# Side-chain substitutions in a minibinder against a DUF3617 family protein

A site built mainly from β-strands offers a binder a surface on which very different chemistries lie side by side. On this target, a DUF3617 family protein from Sphingomonadales, phenylalanines and methionines sit among glycines, hydroxyl groups and charged side chains. A binder must cover the nonpolar groups without stranding the polar ones. Here a 91-residue minibinder is altered step by step, and each variant is compared with the reference, the best design up to that point. All structures are modelled, and every effect comes from a computed assessment of the interface rather than from measurement.

Target sequence: MKKLNRVLPIFIIFPATTALCMDQMPTFTPGEWEITTQQEAGATYKDSNSKREGGFSSIKEDKPKQVIKMCVTKDHAKLSPQLFAPKCQFSNAVYSEKEMKADLNCSNPSMPMQGNIRMTILNGGKEISGFQFLSGGGKQVGAMMMTNIRMKYLDECSDKK

Starting binder sequence: MKLIEKMKVVNVELDGNTFFVLVSIIYAEDDEENPVYMLGVLDPKLRKHTAAEVWFEDGEIKVEFFSEKYKDDEDKIKEIKEIFKLVLKKL

Modelled complex:
């Protein structure tokens, strides 16, 4: 005795494509990349000697530009929040053709921070630019950190050494 | 005394530009009337960012940048004040 036919409409096959899928991250050119970071950081705290209303004082720092070179393999050349914020958890990730944005939660026991990251692929995949913004702090200090991230494609990775 | 931090991300429009703003509001648990606002302002059109501390003093908006390059830049101070007013409407 044959059972019922299980012919499903082909049109049902297409419901799963969403912008929130991790496999839909924009990819970029694998290779050697020059990564430049510029960071501004600040903290605000109560100070009994402050003349400001509210009694707050602050420390601000515009940190020196840092430049590194890194080989990015094909498997890692995706615009993922984890690539740029490896010690943070992320949520609400949104991907478009050349852009990634997400919320960050960096659960450092000394100074928990939360914020946002946004990265964009430029110049036909030869440049990446973006920015990370974090805020939070401890019981007696509020803190903020802004990091500008710029990447420039240099060449294929060296397979020597 | 404990400091309280509240964070929000907003988009604002000023003079045909969209700005993405992270706002961190810092206040003392026993003095909610005198907060400090830390703003991270991203201008996607120019791919620049500006970090500033903003507060009220005698009803006037005060701005202090994280970077010394904007210290006496009156146009930038005015821009940040206008962005801050738009941000307040969305908080």
């Amino acid at each position: 005795m044959k059972k019922l036919n299980r012919v499903l409409p082909i049109f049902i096959i297409f419901p799963a494509t969403t912008a929130l899928c991790m496999d839909q991250m924009p990819t970029f050119t694998p290779g050697e990349w020059e990564i430049t970071t510029q960071q501004e950081a600040g903290a605000t705290y109560k100070d009994s000697n402050s003349k400001r209303e509210g009694g707050f004082s602050s420390i601000k720092e515009d940190k020196p530009k840092q430049v590194i070179k890194m080989c990015v393999t094909k498997d890692h050349a995706k615009l993922s929040p984890q690539l740029f914020a490896p010690k943070c958890q992320f949520s609400n990730a949104v991907y478009s053709e050349k852009e990634m944005k997400a919320d960050l939660n960096c659960s450092n026991p000394s100074m928990p921070m939360q914020g946002n990251i946004r990265m964009t692929i430029l110049n036909g995949g030869k440049e990446i630019s973006g920015f990370q913004f974090l805020s939070g702090g401890g019981k007696q200090v509020g803190a903020m950190m802004m990091t500008n991230i710029r990447m420039k494609y240099l060449d294929e990775c060296s397979d020597k050494k | 005394m404990k400091l309280i931090e509240k964070m929000k991300v907003v988009n604002v429009e000023l003079d045909g530009n969209t700005f993405f703003v992270l706002v961190s509001i810092i206040y003392a648990e026993d003095d909610e009337e005198n907060p400090v606002y830390m703003l991270g302002v991203l201008d996607p059109k120019l791919r620049k960012h500006t970090a500033a501390e903003v507060w009220f003093e005698d009803g006037e908006i005060k701005v202090e940048f994280f970077s010394e390059k904007y210290k006496d830049d009156e146009d930038k101070i005015k821009e940040i004040k206008e962005i801050f007013k738009l941000v307040l409407k969305k908080l």

## Step 1: M38H

Binder M38, in the third strand, lies against target A43, T44 and M144. With histidine in its place, predicted binding is judged worse than that of the reference. H38 hydrogen-bonds to target T44 and still touches M144, but leaves A43, while binder I26 loses contact with T44. A flexible, nonpolar chain probably fits this patch better than a rigid, polar ring.

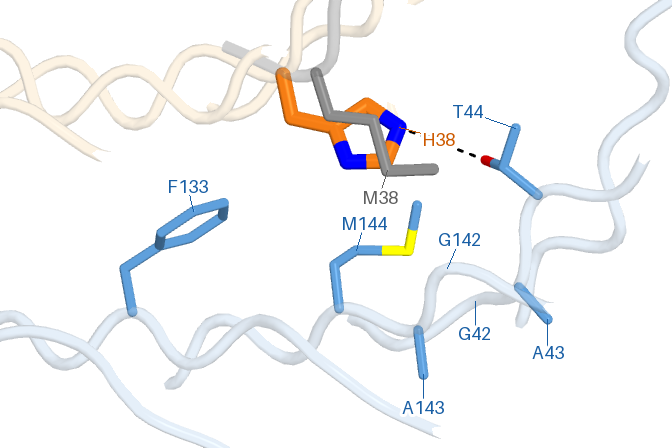
M38H near target A43, T44 and M144, with the old side chain in gray, the new one in orange and target residues in blue. Dashes in these pictures mark polar contacts in a single prediction; the discussion ignores those that don't recur across predictions.

## Step 2: V36I+S67Y

Binder V36 rests on target F56, and S67, in a loop, hydrogen-bonds to target D62. Carrying both substitutions, the binder is predicted to be severely impaired in binding. The complex cannot be modelled reliably, so neither enlarged side chain can be singled out.

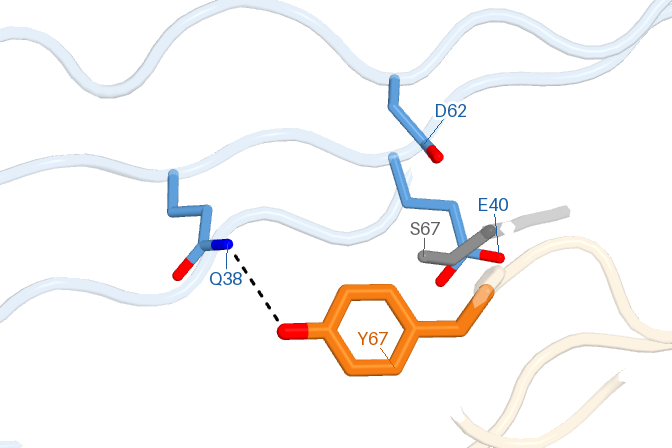
S67Y with target Q38, E40 and D62.

## Step 3: I26L+N34L

Binder I26, in the second strand, touches target T44, F56 and G142, while the loop residue N34 meets target G54. For binding to the target, this pair is predicted to be highly detrimental. No dependable binding geometry emerges. The altered branching at position 26 or the loss of a polar loop residue could be responsible.

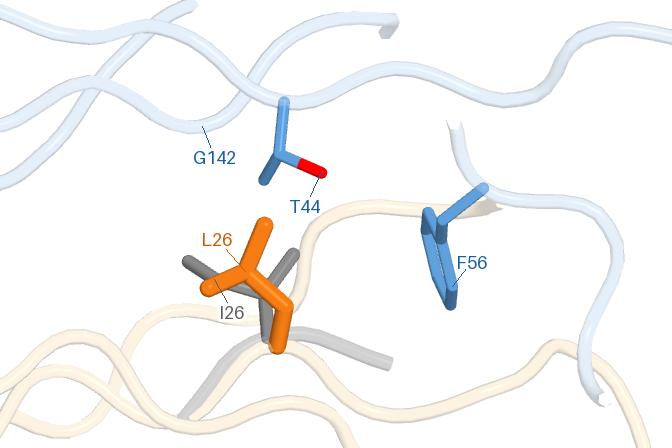
I26L overlaid on the earlier design's pose, with target T44, F56 and G142.

## Step 4: L22F

Binder L22, also in the second strand, contacts target F133. Against the reference, the L22F variant loses heavily on predicted affinity. Its placement on the target is uncertain, leaving no trustworthy contacts to explain why the ring fares badly in this sequence.

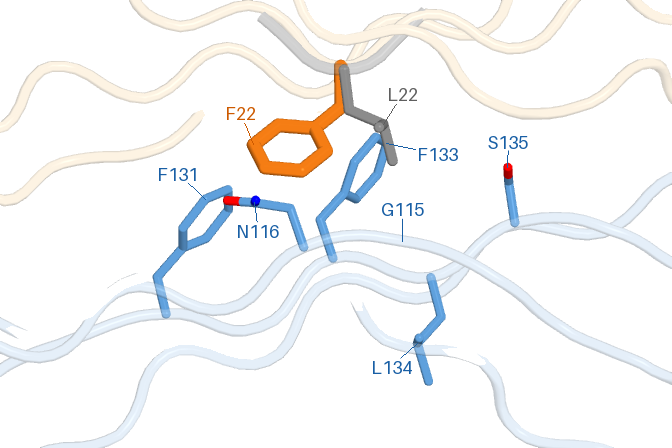
L22F overlaid on the earlier design's pose, with target N116, F131, F133 and S135.

## Step 5: M1P+D31Q

Binder M1 lies along target K46, and the loop residue D31 grazes target K46 and G54. Should these substitutions be adopted, the target is expected to be held more weakly. P1 only brushes target K139 and Q140, and Q31 remains marginally in touch with K46. The lysine thus loses both a packing partner and a nearby negative charge, either of which may matter.

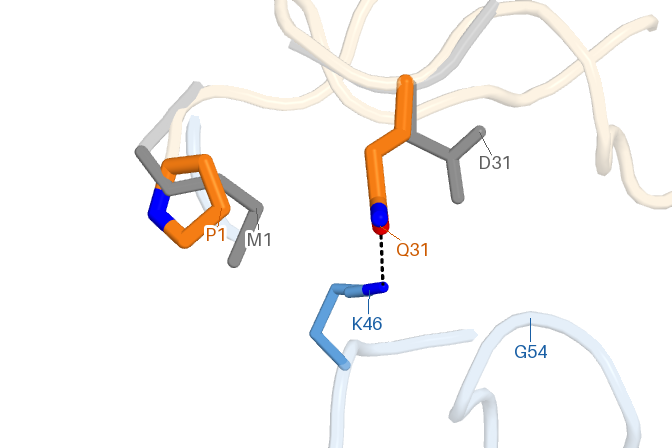
M1P+D31Q with target K46 and G54.

## Step 6: I26V+E57R

Binder I26 sits on target T44, F56 and G142, and binder E57, in the fourth strand, lies against target E53. In terms of predicted binding, the pair is a large setback from the reference. Although arginine might seem a natural partner for a glutamate, no credible complex is obtained, and its effect cannot be separated from the shortening at position 26.

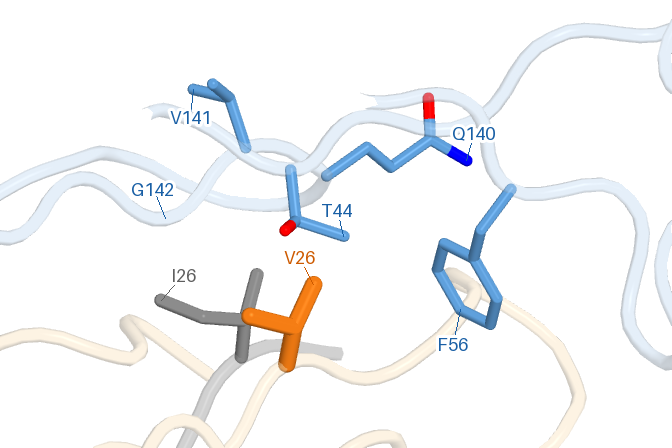
I26V with target T44, F56 and G142.

## Step 7: M7R

Binder M7, in the first strand, touches target Q114. The M7R variant is judged better in predicted binding and becomes the reference. R7 preserves that contact and adds a hydrogen bond to target S135. Elsewhere, binder D31 forms a salt bridge with target K46, and binder L42 reaches target F133. Arginine probably suits this polar spot because it retains a long chain for packing while adding hydrogen-bond donors.

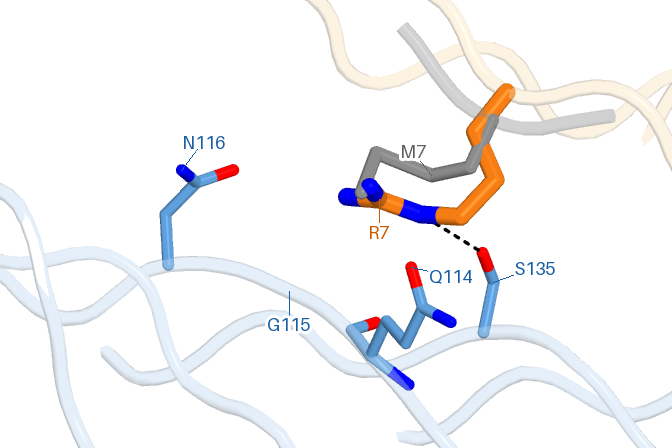
M7R with target Q114, N116 and S135.

## Step 8: P44F

Binder P44, in a loop, only skims target R118. Carrying P44F, the binder is impaired in predicted binding relative to the reference. The pose shifts, and F44 lands on target T44, F56, V141 and G142, far from the proline's old partner. Binder L42, R47 and E53 lose their packing against target F133, L122 and K60, respectively. The ring's new contacts apparently fail to repay this disruption.

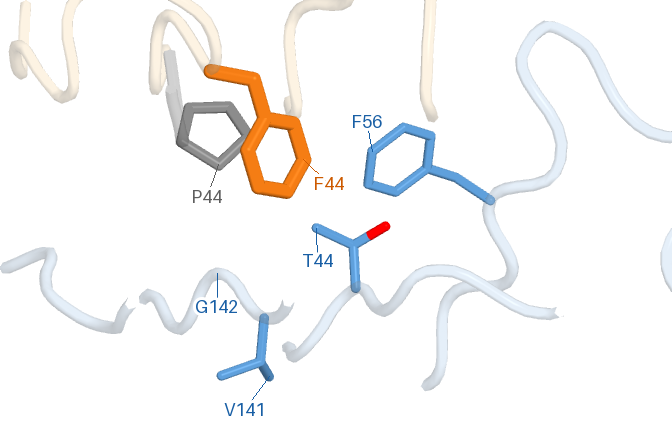
P44F with target T44, F56, V141 and G142, the old binder being overlaid on the new pose.

## Step 9: H49A

Binder H49, in the fourth strand, contacts target F131, M146 and N148. For binding to the target, H49A is predicted to be beneficial, and it joins M7R in the reference. A49 touches target F133 and M146, while binder A51 gains contact with M146 and binder F20 with target N116. Replacing a bulky, polar ring with a methyl group may let the strand settle more closely onto this hydrophobic surface.

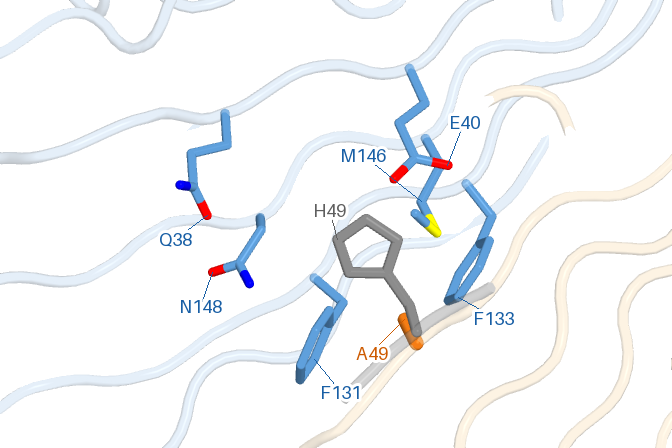
H49A with target F131, F133, M146 and N148.

## Step 10: D58N

Binder D58, in a loop, makes a backbone hydrogen bond to target E53, with the two negative charges close together. Against the reference, D58N roughly ties on predicted affinity and is not retained. N58 keeps the bond and removes the charge pairing, which suggests that the repulsion costs little, perhaps because water screens it.

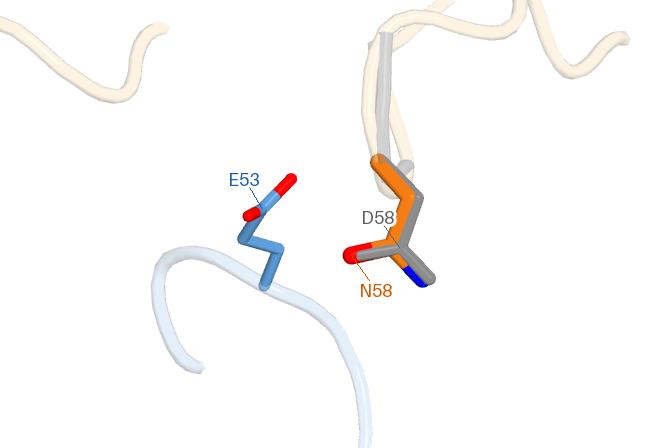
D58N with target E53.

## Step 11: F20K+R47A

Binder F20 covers target N116, R118 and F133. Binder R47 lies on target T120 and L122 and makes a backbone hydrogen bond to target R150. With both substitutions, the target is expected to be held more weakly. K20 gives up the ring's packing and brings a positive charge near R118, while A47 merely grazes target S129, G130 and F131. Either change could account for the decline.

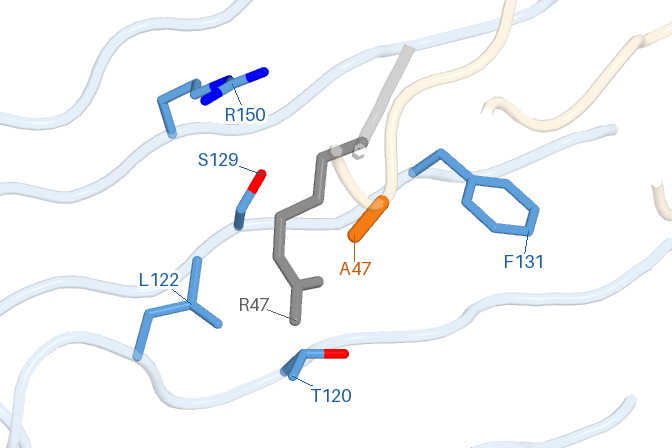
R47A with target T120, L122, S129, F131 and R150.

## Step 12: S67H

Binder S67 touches target E40 and D62 and hydrogen-bonds to the latter. In terms of predicted binding, S67H falls behind the reference. H67 still touches both acids but hydrogen-bonds to target Q38 instead. New backbone hydrogen bonds appear elsewhere, while binder M38 and L42 lose contact with target G42 and F133, respectively. Giving up the polar link to D62 may contribute to the loss.

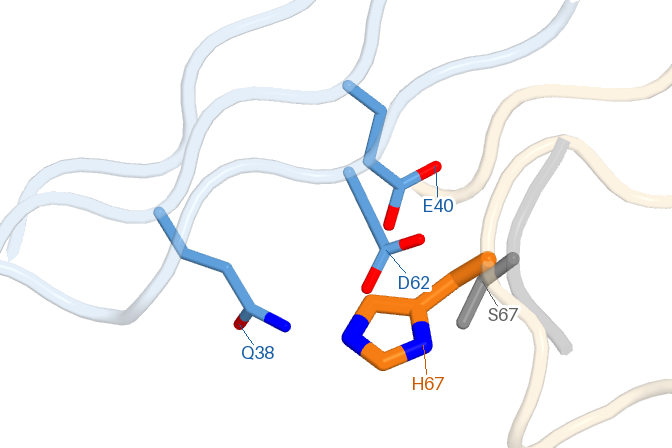
S67H with target Q38, E40 and D62.

## Step 13: L22F+R47Q

Binder L22 touches target F133, while binder R47 contacts target T120, L122 and, through a backbone bond, R150. Predicted binding of this variant is judged better, and both substitutions enter the reference. F22 spreads over target G115, F133, L134, S135 and M144. Q47 keeps the bond to R150, rests on target S129 and F131, and hydrogen-bonds to S129.

Broader nonpolar coverage and a new polar contact are both plausible contributors. However, L22F alone fared very poorly in the starting sequence, so its value appears to depend on context, whether that is Q47, R7, A49 or a combination.

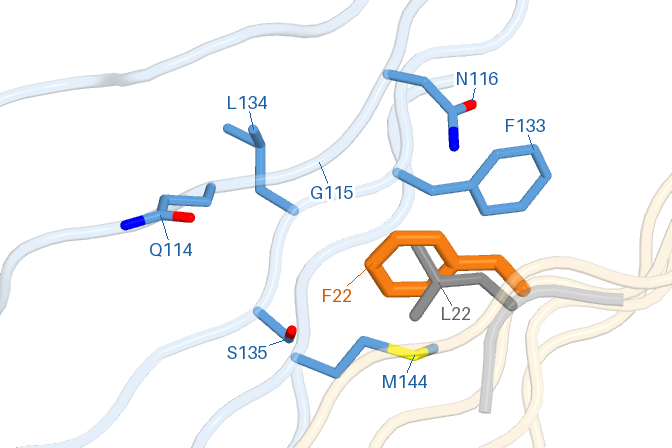
L22F with target G115, F133, L134, S135 and M144.

## Step 14: S67R

Binder S67 again starts with its hydrogen bond to target D62. Carrying S67R, the binder is essentially unchanged in predicted binding, and the reference keeps serine. R67 forms salt bridges with target E40 and D62. Unlike histidine, it preserves a polar link to D62, but the cost of desolvating and ordering a long, charged chain may cancel any further gain.

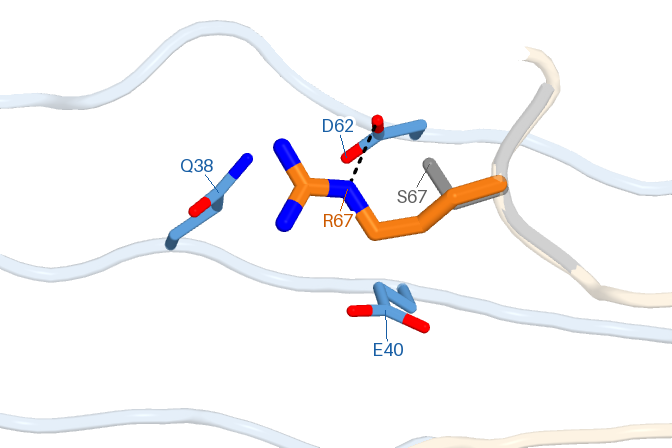
S67R with target Q38, E40 and D62.

## Step 15: G40T+K48E

Binder G40, in the third strand, lightly touches target F133 and M144, and binder K48 just reaches target F131. For binding to the target, the pair is predicted to be strongly detrimental. T40 presses against F131 and F133, while E48 only brushes target N148 and R150. Binder F20 loses F133, and binder F22 loses target L134 and S135. Threonine may occupy space that these rings need, although the charge reversal cannot be excluded as a cause.

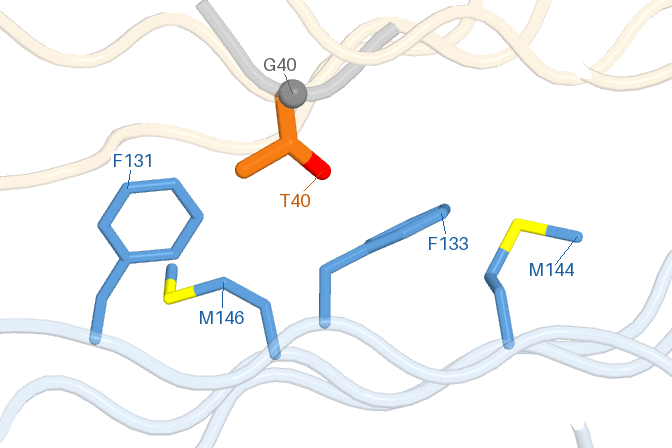
G40T with target F131, F133, M144 and M146.

## Step 16: L3G+I26T

Binder L3 contacts target F56, Q140 and V141, and its backbone hydrogen-bonds to that of target K139. Binder I26 touches target T44 and G142. Against the reference, the variant loses by a wide margin on predicted affinity. G3 forfeits the leucine's contacts and only grazes target G138, while T26 retains just G142. Together, the substitutions strip nonpolar surface from one region, and glycine may also loosen the first strand.

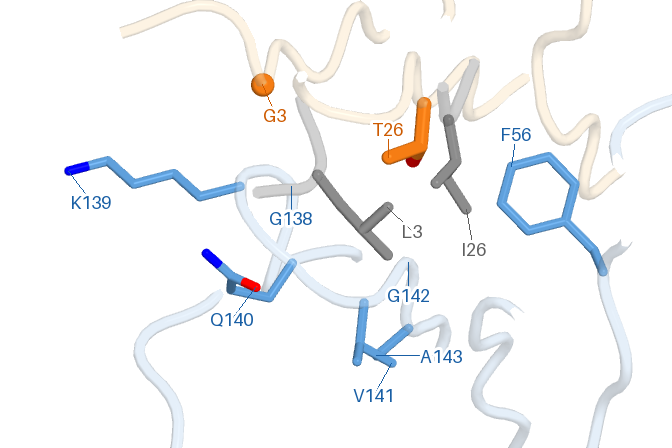
L3G+I26T with target F56, K139, Q140, V141 and G142.

## Step 17: F20V

Binder F20 spans target R118 and F133. Should F20V be adopted, the target is expected to be held more weakly. V20 still meets R118 but no longer reaches F133. Binder F22 exchanges target G115 and L134 for N116 and F131, and binder R7 loses a hydrogen bond to target S135. Nonpolar character alone seems insufficient here, with the ring's reach also mattering.

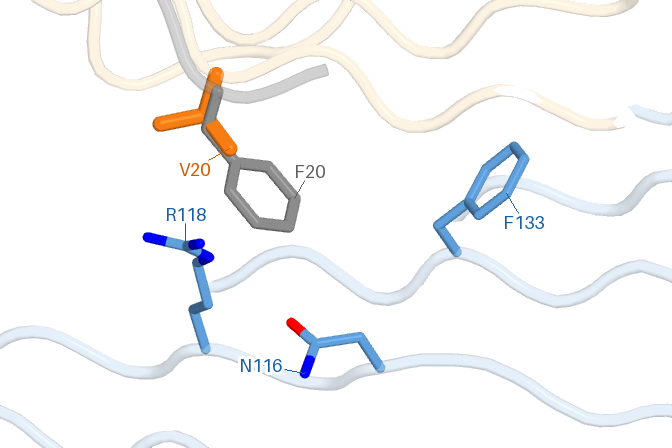
F20V with target N116, R118 and F133.

## Step 18: R7E+F66P

Binder R7 hydrogen-bonds to target Q114 and to both the side chain and backbone of S135. Binder F66, in a loop, covers target E40, A41, G42, K60 and M144. In terms of predicted binding, the pair is a major retreat from the reference. E7 still bonds to Q114 and S135, but not to the S135 backbone, and P66 loses G42 and K60. Binder F20 and F22 also shed contacts. Reduced aromatic coverage is a likely factor, though the two substitutions are not tested separately.

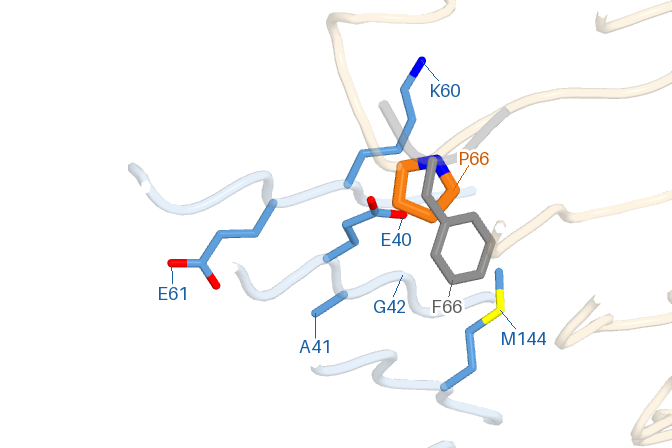
F66P with target E40, A41, G42, K60 and M144.

## What the target asks of a binder

The best design carries M7R, L22F, R47Q and H49A. Its predicted binding is far better than that of the starting binder, and its interface is modelled with confidence.

Final binder sequence: MKLIEKRKVVNVELDGNTFFVFVSIIYAEDDEENPVYMLGVLDPKLQKATAAEVWFEDGEIKVEFFSEKYKDDEDKIKEIKEIFKLVLKKL

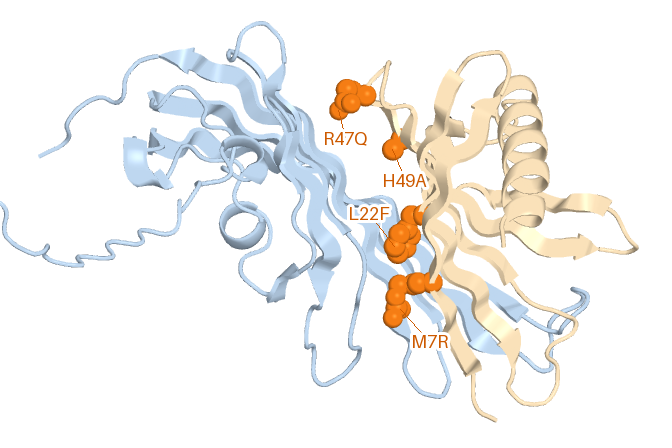
The whole final complex, with the target in pale blue, the binder in pale orange and the side chains that differ from the start as orange spheres.

The predictions favor close nonpolar coverage of target F131, F133, M144 and M146. On the binder, this means an aromatic ring at position 20, methionine at 38 and a small side chain at 49. Phenylalanine at 22 is favored only in the company of the other retained substitutions. Binder L3, I26 and V36 cover the region around target F56, and F66 covers target E40 to G42. These residues and binder G40 appear worth keeping, although the evidence comes only from paired substitutions.

Around this core, the models favor hydrogen bonding: arginine at binder position 7 for target Q114 and S135, glutamine at 47 for target S129 (seen only together with F22), and serine or arginine at 67 for target D62. Binder D31, E53 and E64 supply salt bridges to target K46, R52 and K60, though none is tested alone. Adding salt bridges at position 67 or removing the charge at 58 brings no clear predicted gain. The changes to avoid are histidine at binder positions 38, 49 or 67, a smaller side chain at 20, and a bulky ring at 44 that shifts the pose.